# Shaping a nanobody against a fungal PABC domain

The starting design is a nanobody that sits across the helices of a PABC domain-containing protein from the leotiomyceta fungi.

Target sequence: MLGEAIYPKIQAQQPELAGKITGMLLEMDNAELLSLVDDEAALRAKVDEAINVYDEYMKNKGGEGEAADASKQPKEAGKDSKTEETKS

Starting nanobody: QVQLVESGGGLVQAGGSLRLSCAASGNISAIAVLGWYRQTPGSQRELVATIPTGDSSGAGNTNYVDSVKGRFTISGDNAKNTVYLQMSSLKPEDTAVYYCNLVKLRLGYKPNEDYWGQGTQVTVSS

This is the structural model for those sequences.
């Protein structure tokens, strides 16, 4: 329903990630999500936000260059990963 | 819930090759970051390689620990929610349990969701 309304608009902006970005946005409150259906500028801004979350994570993970920092994080992240900070 | 299923481990002679696969299943309607880690006996788990989702965002965004550069290649297939680790020129030092990791990213101030596979043993004999 709402996903079907916004997915084509997201796909136009981000063809490779449209499904994943739509899924992220569908976690919003329905009232907020409805406001994006009729406001393409706001929707574009939310799509950009989703991409920024990804880019920021990759920079902090060291995925942009330094595997050494990532290896330090995996040693600590191995504990964090086993403790399931994700709660799922 | 997300589940990670690893495959492709086994016993191989030094100089040989193996390809590990990690298939993610469940509801992954989000941007995710995938990686391979390994743990040797008596050591802590170490990062081996990472790959971002969203192939259109960049060549060269993969990362490797120095000890595997030029020998291992991480790749992904967003349509299949699968990541691969092609291991070549294997050495006895590469013997370890290899773990797949997936981090599901979320908007706002919600915490990321972090998932691990059960691990697959890779054993490199001389």

Residues are numbered sequentially along each chain, not by an antibody scheme. All complexes here are computer models, and all binding outcomes are predictions drawn from them, not measurements.

The binder's CDR3 lays Val103, Leu105 and Leu107 on a largely hydrophobic target surface including Met24, Leu25, Val53, Tyr54 and Tyr57. Binder Ile31 and Val33 in CDR1 and Pro52 in CDR2 also meet target Tyr54. Binder Arg106 forms a salt bridge with target Glu27, and framework Tyr37 hydrogen-bonds to target Lys61.

Each variant is compared with the parent sequence, the best design so far. Substitutions always refer to the binder.

## CDR3 on the target helices

In T53P/L107I/D114G, binder Thr53 originally grazes target Leu17, binder Leu107 rests on target Met24, Leu25, Glu49 and Ala50, and binder Asp114 has no steady partner. The result is a large predicted loss. The variant finds no reliable pose, leaving no contacts to explain it.

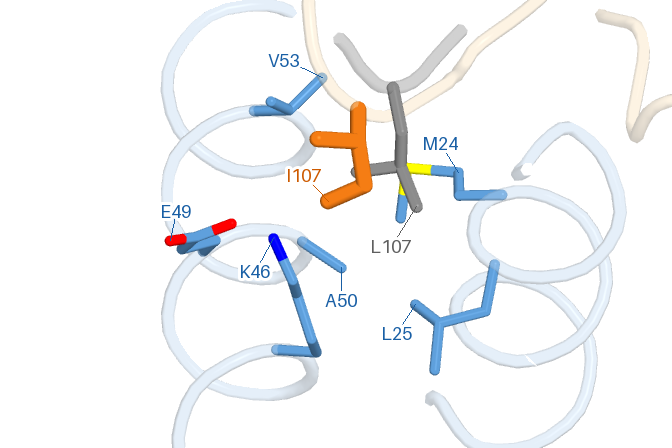
L107I, with the old side chain in gray, the new in orange, and target residues including Met24, Leu25, Glu49 and Ala50 in blue. Each close-up shows one of several predicted models, with close polar atoms joined by dashes; the discussion ignores those that don't recur across predictions.

T53L/L107I changes the same two contacting residues and leaves binder Asp114 alone. It is predicted to improve binding and becomes the parent sequence. In a shifted pose, binder Ile107 adds target Met28 to its contacts, while binder Leu53 brushes target Lys20. Either substitution could be responsible, but the earlier loss now seems more likely to stem from T53P or D114G.

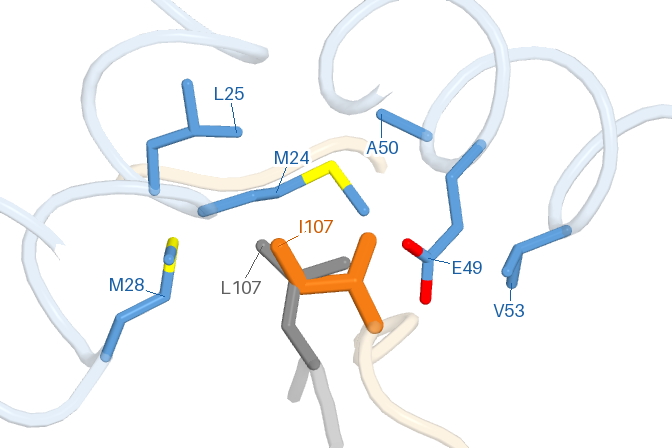
L107I beside target Met24, Leu25, Met28, Glu49 and Ala50.

L105K replaces a leucine lying against target Val53, Tyr54 and Tyr57. Predicted affinity decreases sharply, and no convincing pose emerges. Burying a charge against this hydrophobic patch probably costs too much lost hydration.

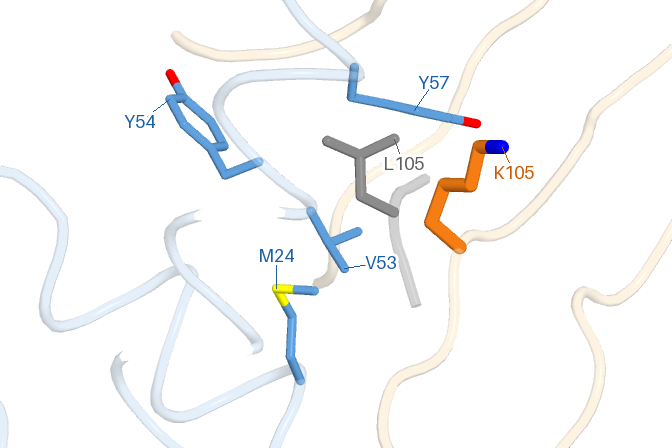
L105K near target Val53, Tyr54 and Tyr57.

G108N adds a side chain where only the backbone hydrogen-bonds to target Glu49. The predicted effect is positive, and the substitution is carried forward. The pose shifts and binder Ile107 loses target Met28, but binder Asn108 keeps the backbone bond and adds hydrogen bonds to target Glu32 and Lys46. An amide both donates and accepts, which likely suits these oppositely charged neighbors.

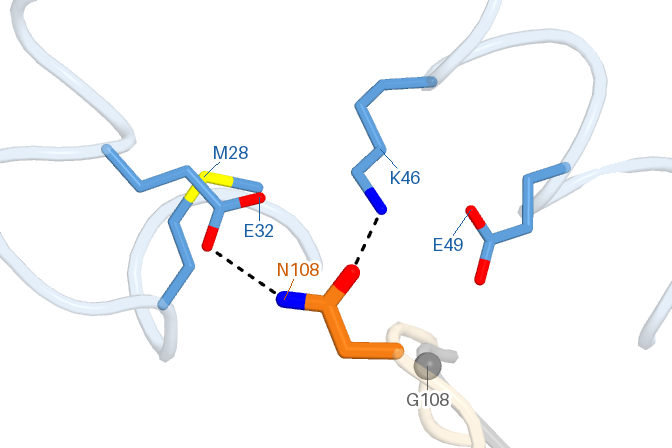
G108N among target Met28, Glu32, Lys46 and Glu49.

## The CDR2 edge

D55V/K104R changes binder Asp55, which has no steady contact, and binder Lys104, which pairs with target Glu27. It is expected to reduce affinity. The binder shifts, its Arg104 keeps the salt bridge, and its Val55 skims target Leu17. These contacts do not explain the loss.

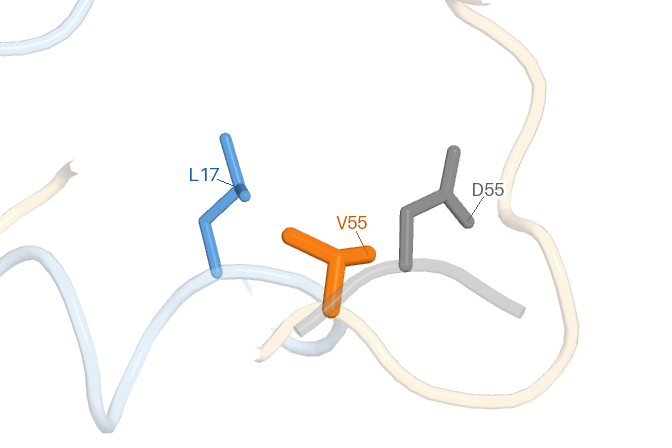
D55V near target Leu17, with the old binder laid onto the new pose.

S56P alters a serine with no lasting hold on the target. Predicted affinity is essentially unchanged, so the parent sequence stays. The proline meets target Leu17, Ile51 and Tyr54 in a shifted pose, showing that added contact need not bring a predicted gain.

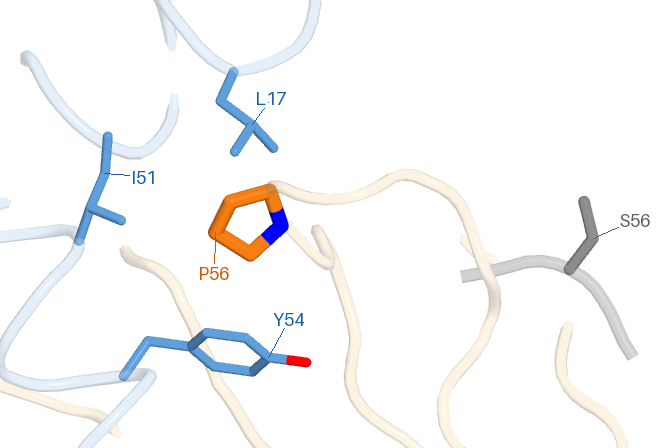
S56P near target Leu17, Ile51 and Tyr54, with the old binder laid onto the new pose.

## CDR1 and CDR3 around target Met24

In I31L/L105M/K110Y/N112L, binder Ile31 starts against target Lys20, Met24 and Tyr54, and binder Leu105 on its hydrophobic patch. Binder Lys110 and Asn112 lie lightly against target Glu27 and Val53/Tyr57, respectively. The variant is predicted to impair binding severely. Binder Leu31 and Met105 each add a contact, but binder Ile107 trades target Met24 for Met28. The core may fit less well, though no single substitution can be blamed.

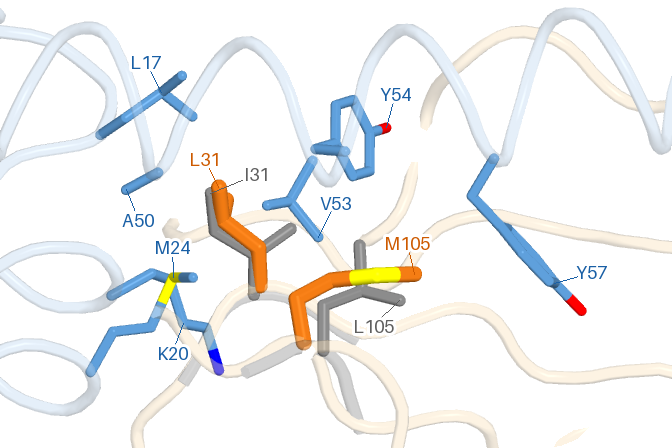
I31L and L105M with target Leu17, Lys20, Met24, Val53, Tyr54 and Tyr57.

S29T/L53V/L105V/R106K involves binder Ser29, backbone-bonded to target Met24, and binder Leu53, near target Lys20, plus the patch-covering leucine and the arginine paired with target Glu27. The predicted effect is strongly negative. The salt bridge survives a pose shift, but binder Thr29 lacks the backbone bond and binder Val105 misses target Tyr54. Valine may be too short, although other contacts also disappear.

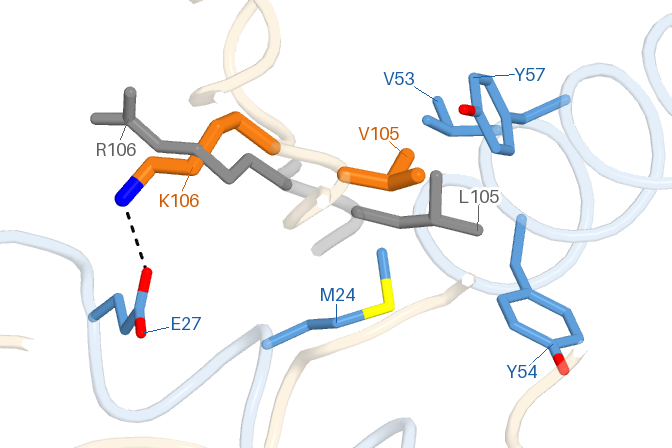
L105V and R106K with target Glu27, Val53, Tyr54 and Tyr57.

S29F/I107L/N108G changes that backbone-bonded serine, the isoleucine against target Met24 and Leu25, and the asparagine linking target Glu32 and Lys46. A large predicted loss follows. Binder Leu107 remains well surrounded in a shifted pose, but the hydrogen bonds at binder positions 29 and 108 vanish, a plausible cause.

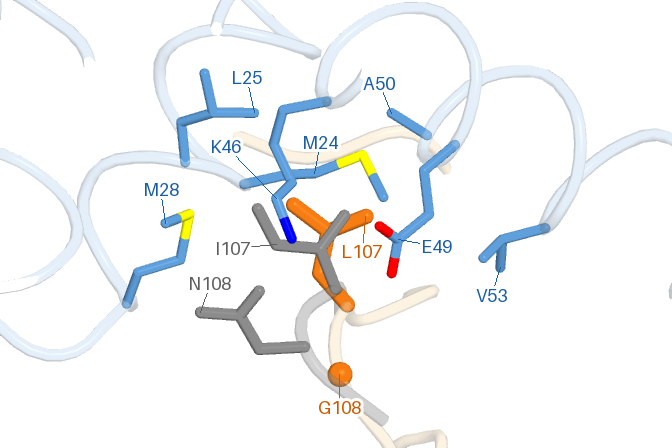
I107L and N108G near target Met24, Leu25, Lys46 and Glu49.

I107F puts an aromatic ring in place of the isoleucine touching target Met24, Leu25, Glu49 and Ala50. It is expected to reduce affinity greatly. The ring keeps those contacts and reaches target Lys46, but binder Asn108 loses its backbone bond to target Glu49. The added bulk probably displaces the neighboring backbone.

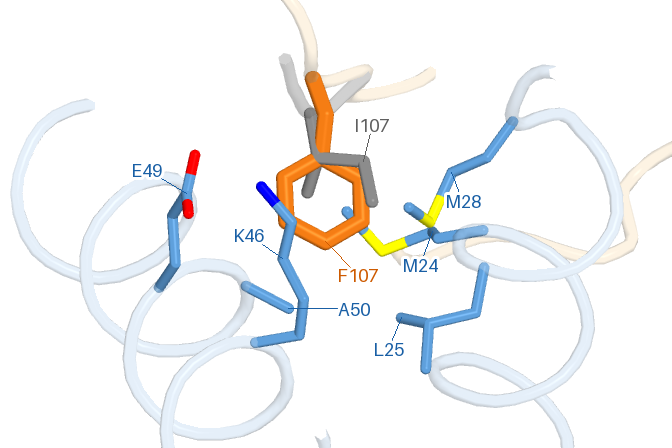
I107F among target Met24, Leu25, Lys46, Glu49 and Ala50.

A30G/I31L/K104R/N108G changes two CDR1 residues beside target Lys20 and Met24, the lysine paired with target Glu27, and the hydrogen-bonding asparagine. Predicted affinity decreases. The pose shifts, with binder Leu31 and Arg104 keeping their predecessors' partners. The bonds to target Glu32 and Lys46 are gone again, consistent with a role for binder Asn108.

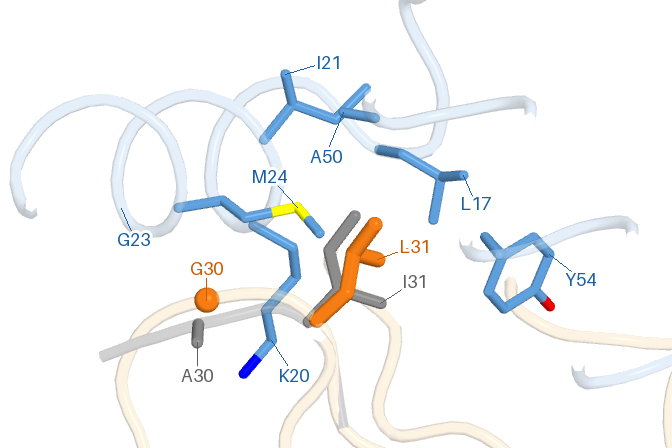
I31L and A30G near target Lys20, Gly23, Met24 and Tyr54, with the old binder laid onto the new pose.

I31E makes the residue against target Lys20, Met24 and Tyr54 acidic. This is predicted to impair binding. In the shifted pose, the glutamate leaves target Tyr54 and approaches target Glu27, which loses its salt bridge to binder Lys104. Charge repulsion and poorer hydrophobic packing are the likely costs.

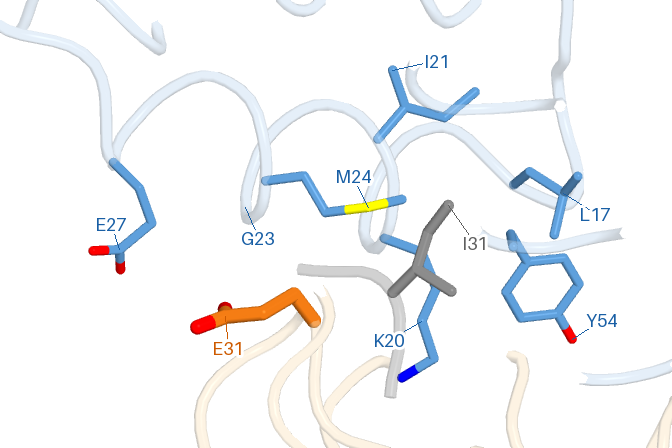
I31E near target Lys20, Met24, Glu27 and Tyr54.

I28K/S29Y/A30G rewrites a CDR1 stretch that lightly touches target Lys20 and bonds through its backbone to target Met24. Predicted affinity decreases steeply. Binder Lys28 finds no partner, and binder Tyr29 lies on target Gly23 without the backbone bond. Every replacement of binder Ser29 has lost that bond, suggesting it matters, though none is tested alone.

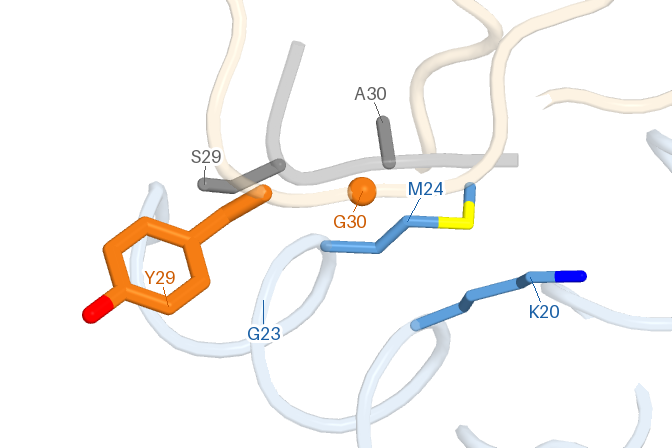
S29Y and A30G beside target Lys20, Gly23 and Met24.

A30V/L105F/R106N/Y109E alters the patch-covering leucine, the arginine paired with target Glu27, and two light contacts: binder Ala30 near target Lys20 and Met24, and binder Tyr109 near target Glu49. The predicted loss is large. Binder Phe105 keeps the leucine's partners, but neutral Asn106 cannot form the salt bridge, and binder Val33 and Pro52 lose target Met58 and Tyr54, respectively. Both charge and shape may contribute.

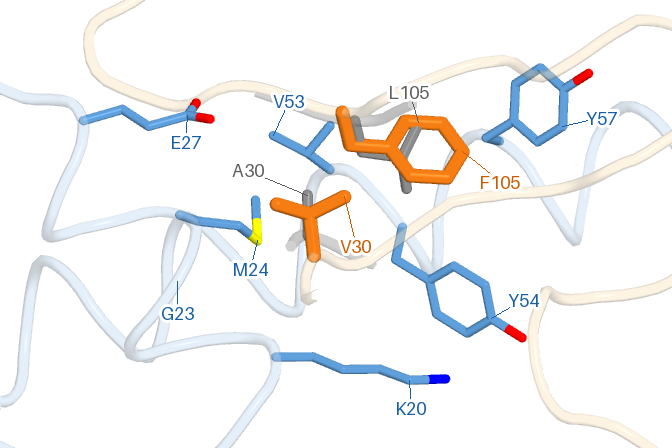
L105F and A30V with target Met24, Val53, Tyr54 and Tyr57.

## CDR2 and its neighboring loops

In A30G/P52G/E113L, binder Ala30 grazes target Lys20 and Met24, binder Pro52 rests on target Tyr54 and Met58, and binder Glu113 has no steady partner. The variant is expected to enhance affinity and becomes the parent sequence. Binder Gly52 makes less contact, but the pose shifts, letting binder Leu53 settle against target Leu17 and Lys20 and form a backbone hydrogen bond with target Tyr54. A more flexible CDR2 could explain this, though no substitution is isolated.

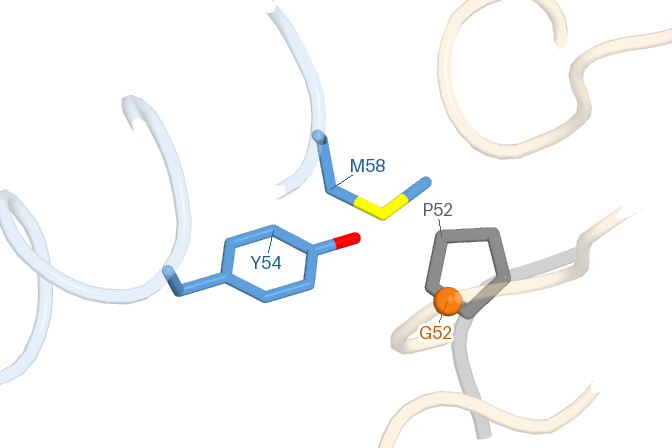
P52G beside target Tyr54 and Met58.

G30H/I31M/T50D/I107M changes the glycine skimming target Met24, both isoleucines resting on that methionine, and a threonine against target Lys61. Its predicted effect is strongly negative. Binder His30 gains a hydrogen bond to target Glu27 and binder Asp50 a salt bridge to target Lys61. However, the pose shifts, and binder Leu53 loses target Leu17 and Tyr54. The new polar bonds may not repay the disturbed fit.

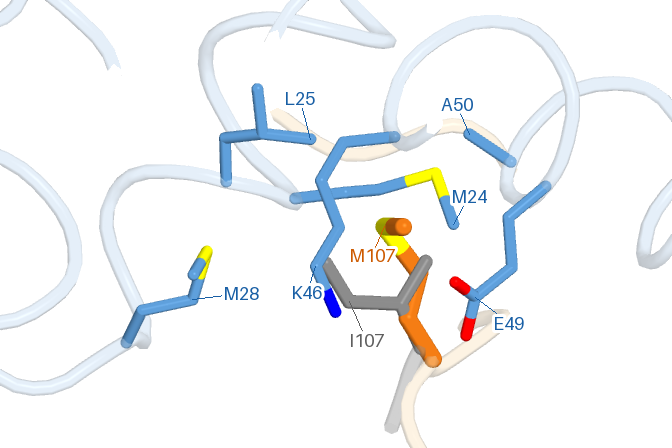
I107M among target Met24, Leu25, Lys46, Glu49 and Ala50.

S56P returns on this parent sequence, where the serine just reaches target Glu16. The predicted effect is neutral, and it is not kept. The proline has no steady contact, suggesting a tolerant edge position.

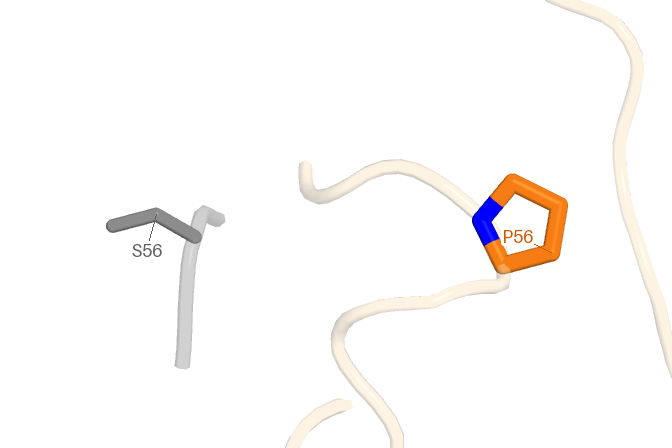
S56P, with the old binder laid onto the new pose and no target residue close enough to draw.

D55V/S56P/K104R/D114E changes two residues grazing target Glu16, the lysine paired with target Glu27, and an aspartate without steady contact. It brings a predicted gain and is carried forward. In a shifted pose, binder Val55 lies against target Tyr54, binder Pro56 meets target Glu16, and binder Arg104 keeps the salt bridge. Binder Leu53 gives up its packing, but its backbone and binder Asn78 now hydrogen-bond to target Lys20. Since D55V/K104R earlier gave a predicted loss, the benefit probably depends on the surrounding sequence.

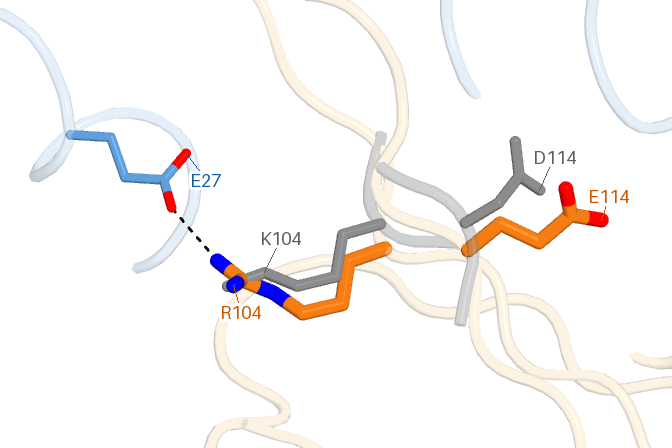
D114E and K104R with target Glu27.

I51F/R104N/R106Y replaces an isoleucine brushing target Met58, the arginine paired with target Glu27, and a second arginine now only loosely near that glutamate. It is predicted to impair binding greatly. Binder Phe51 and Asn104 have no steady partners, while binder Tyr106 merely leans on target Glu27. Removing both positive charges there is a likely cause.

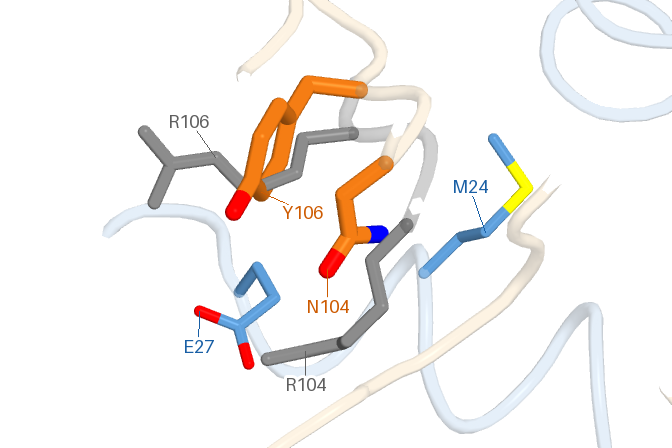
R106Y and R104N near target Met24 and Glu27.

## The resulting complex

The best design is the D55V/S56P/K104R/D114E variant, which also inherits T53L/L107I, G108N and A30G/P52G/E113L. Its interface is modeled with confidence, and it shows a large predicted gain over the start.

Final nanobody: QVQLVESGGGLVQAGGSLRLSCAASGNISGIAVLGWYRQTPGSQRELVATIGLGVPSGAGNTNYVDSVKGRFTISGDNAKNTVYLQMSSLKPEDTAVYYCNLVRLRINYKPNLEYWGQGTQVTVSS

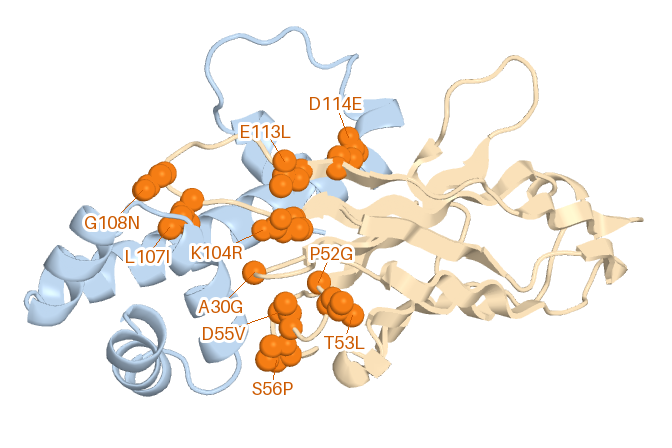
The whole final complex, with the target pale blue, the binder pale orange, and side chains that differ from the start as orange spheres.

## What this target wants

The predictions favor a closely fitted hydrophobic core: binder Ile31, Val33, Val103, Leu105 and Ile107 against target Met24, Leu25, Val53, Tyr54 and Tyr57. Around it, they favor asparagine at binder position 108 for target Glu32 and Lys46, and a positive side chain at binder position 104 for target Glu27. Binder Tyr37 retains its hydrogen bond to target Lys61. CDR2 appears more adaptable, with its substitutions best judged in combination.

The predictions disfavor lysine at binder position 105, glutamate at 31 and an aromatic ring at 107. Less directly, they argue against replacing binder Ser29 or stripping positive charge from beside target Glu27. New contacts appear worthwhile only when the existing fit survives them.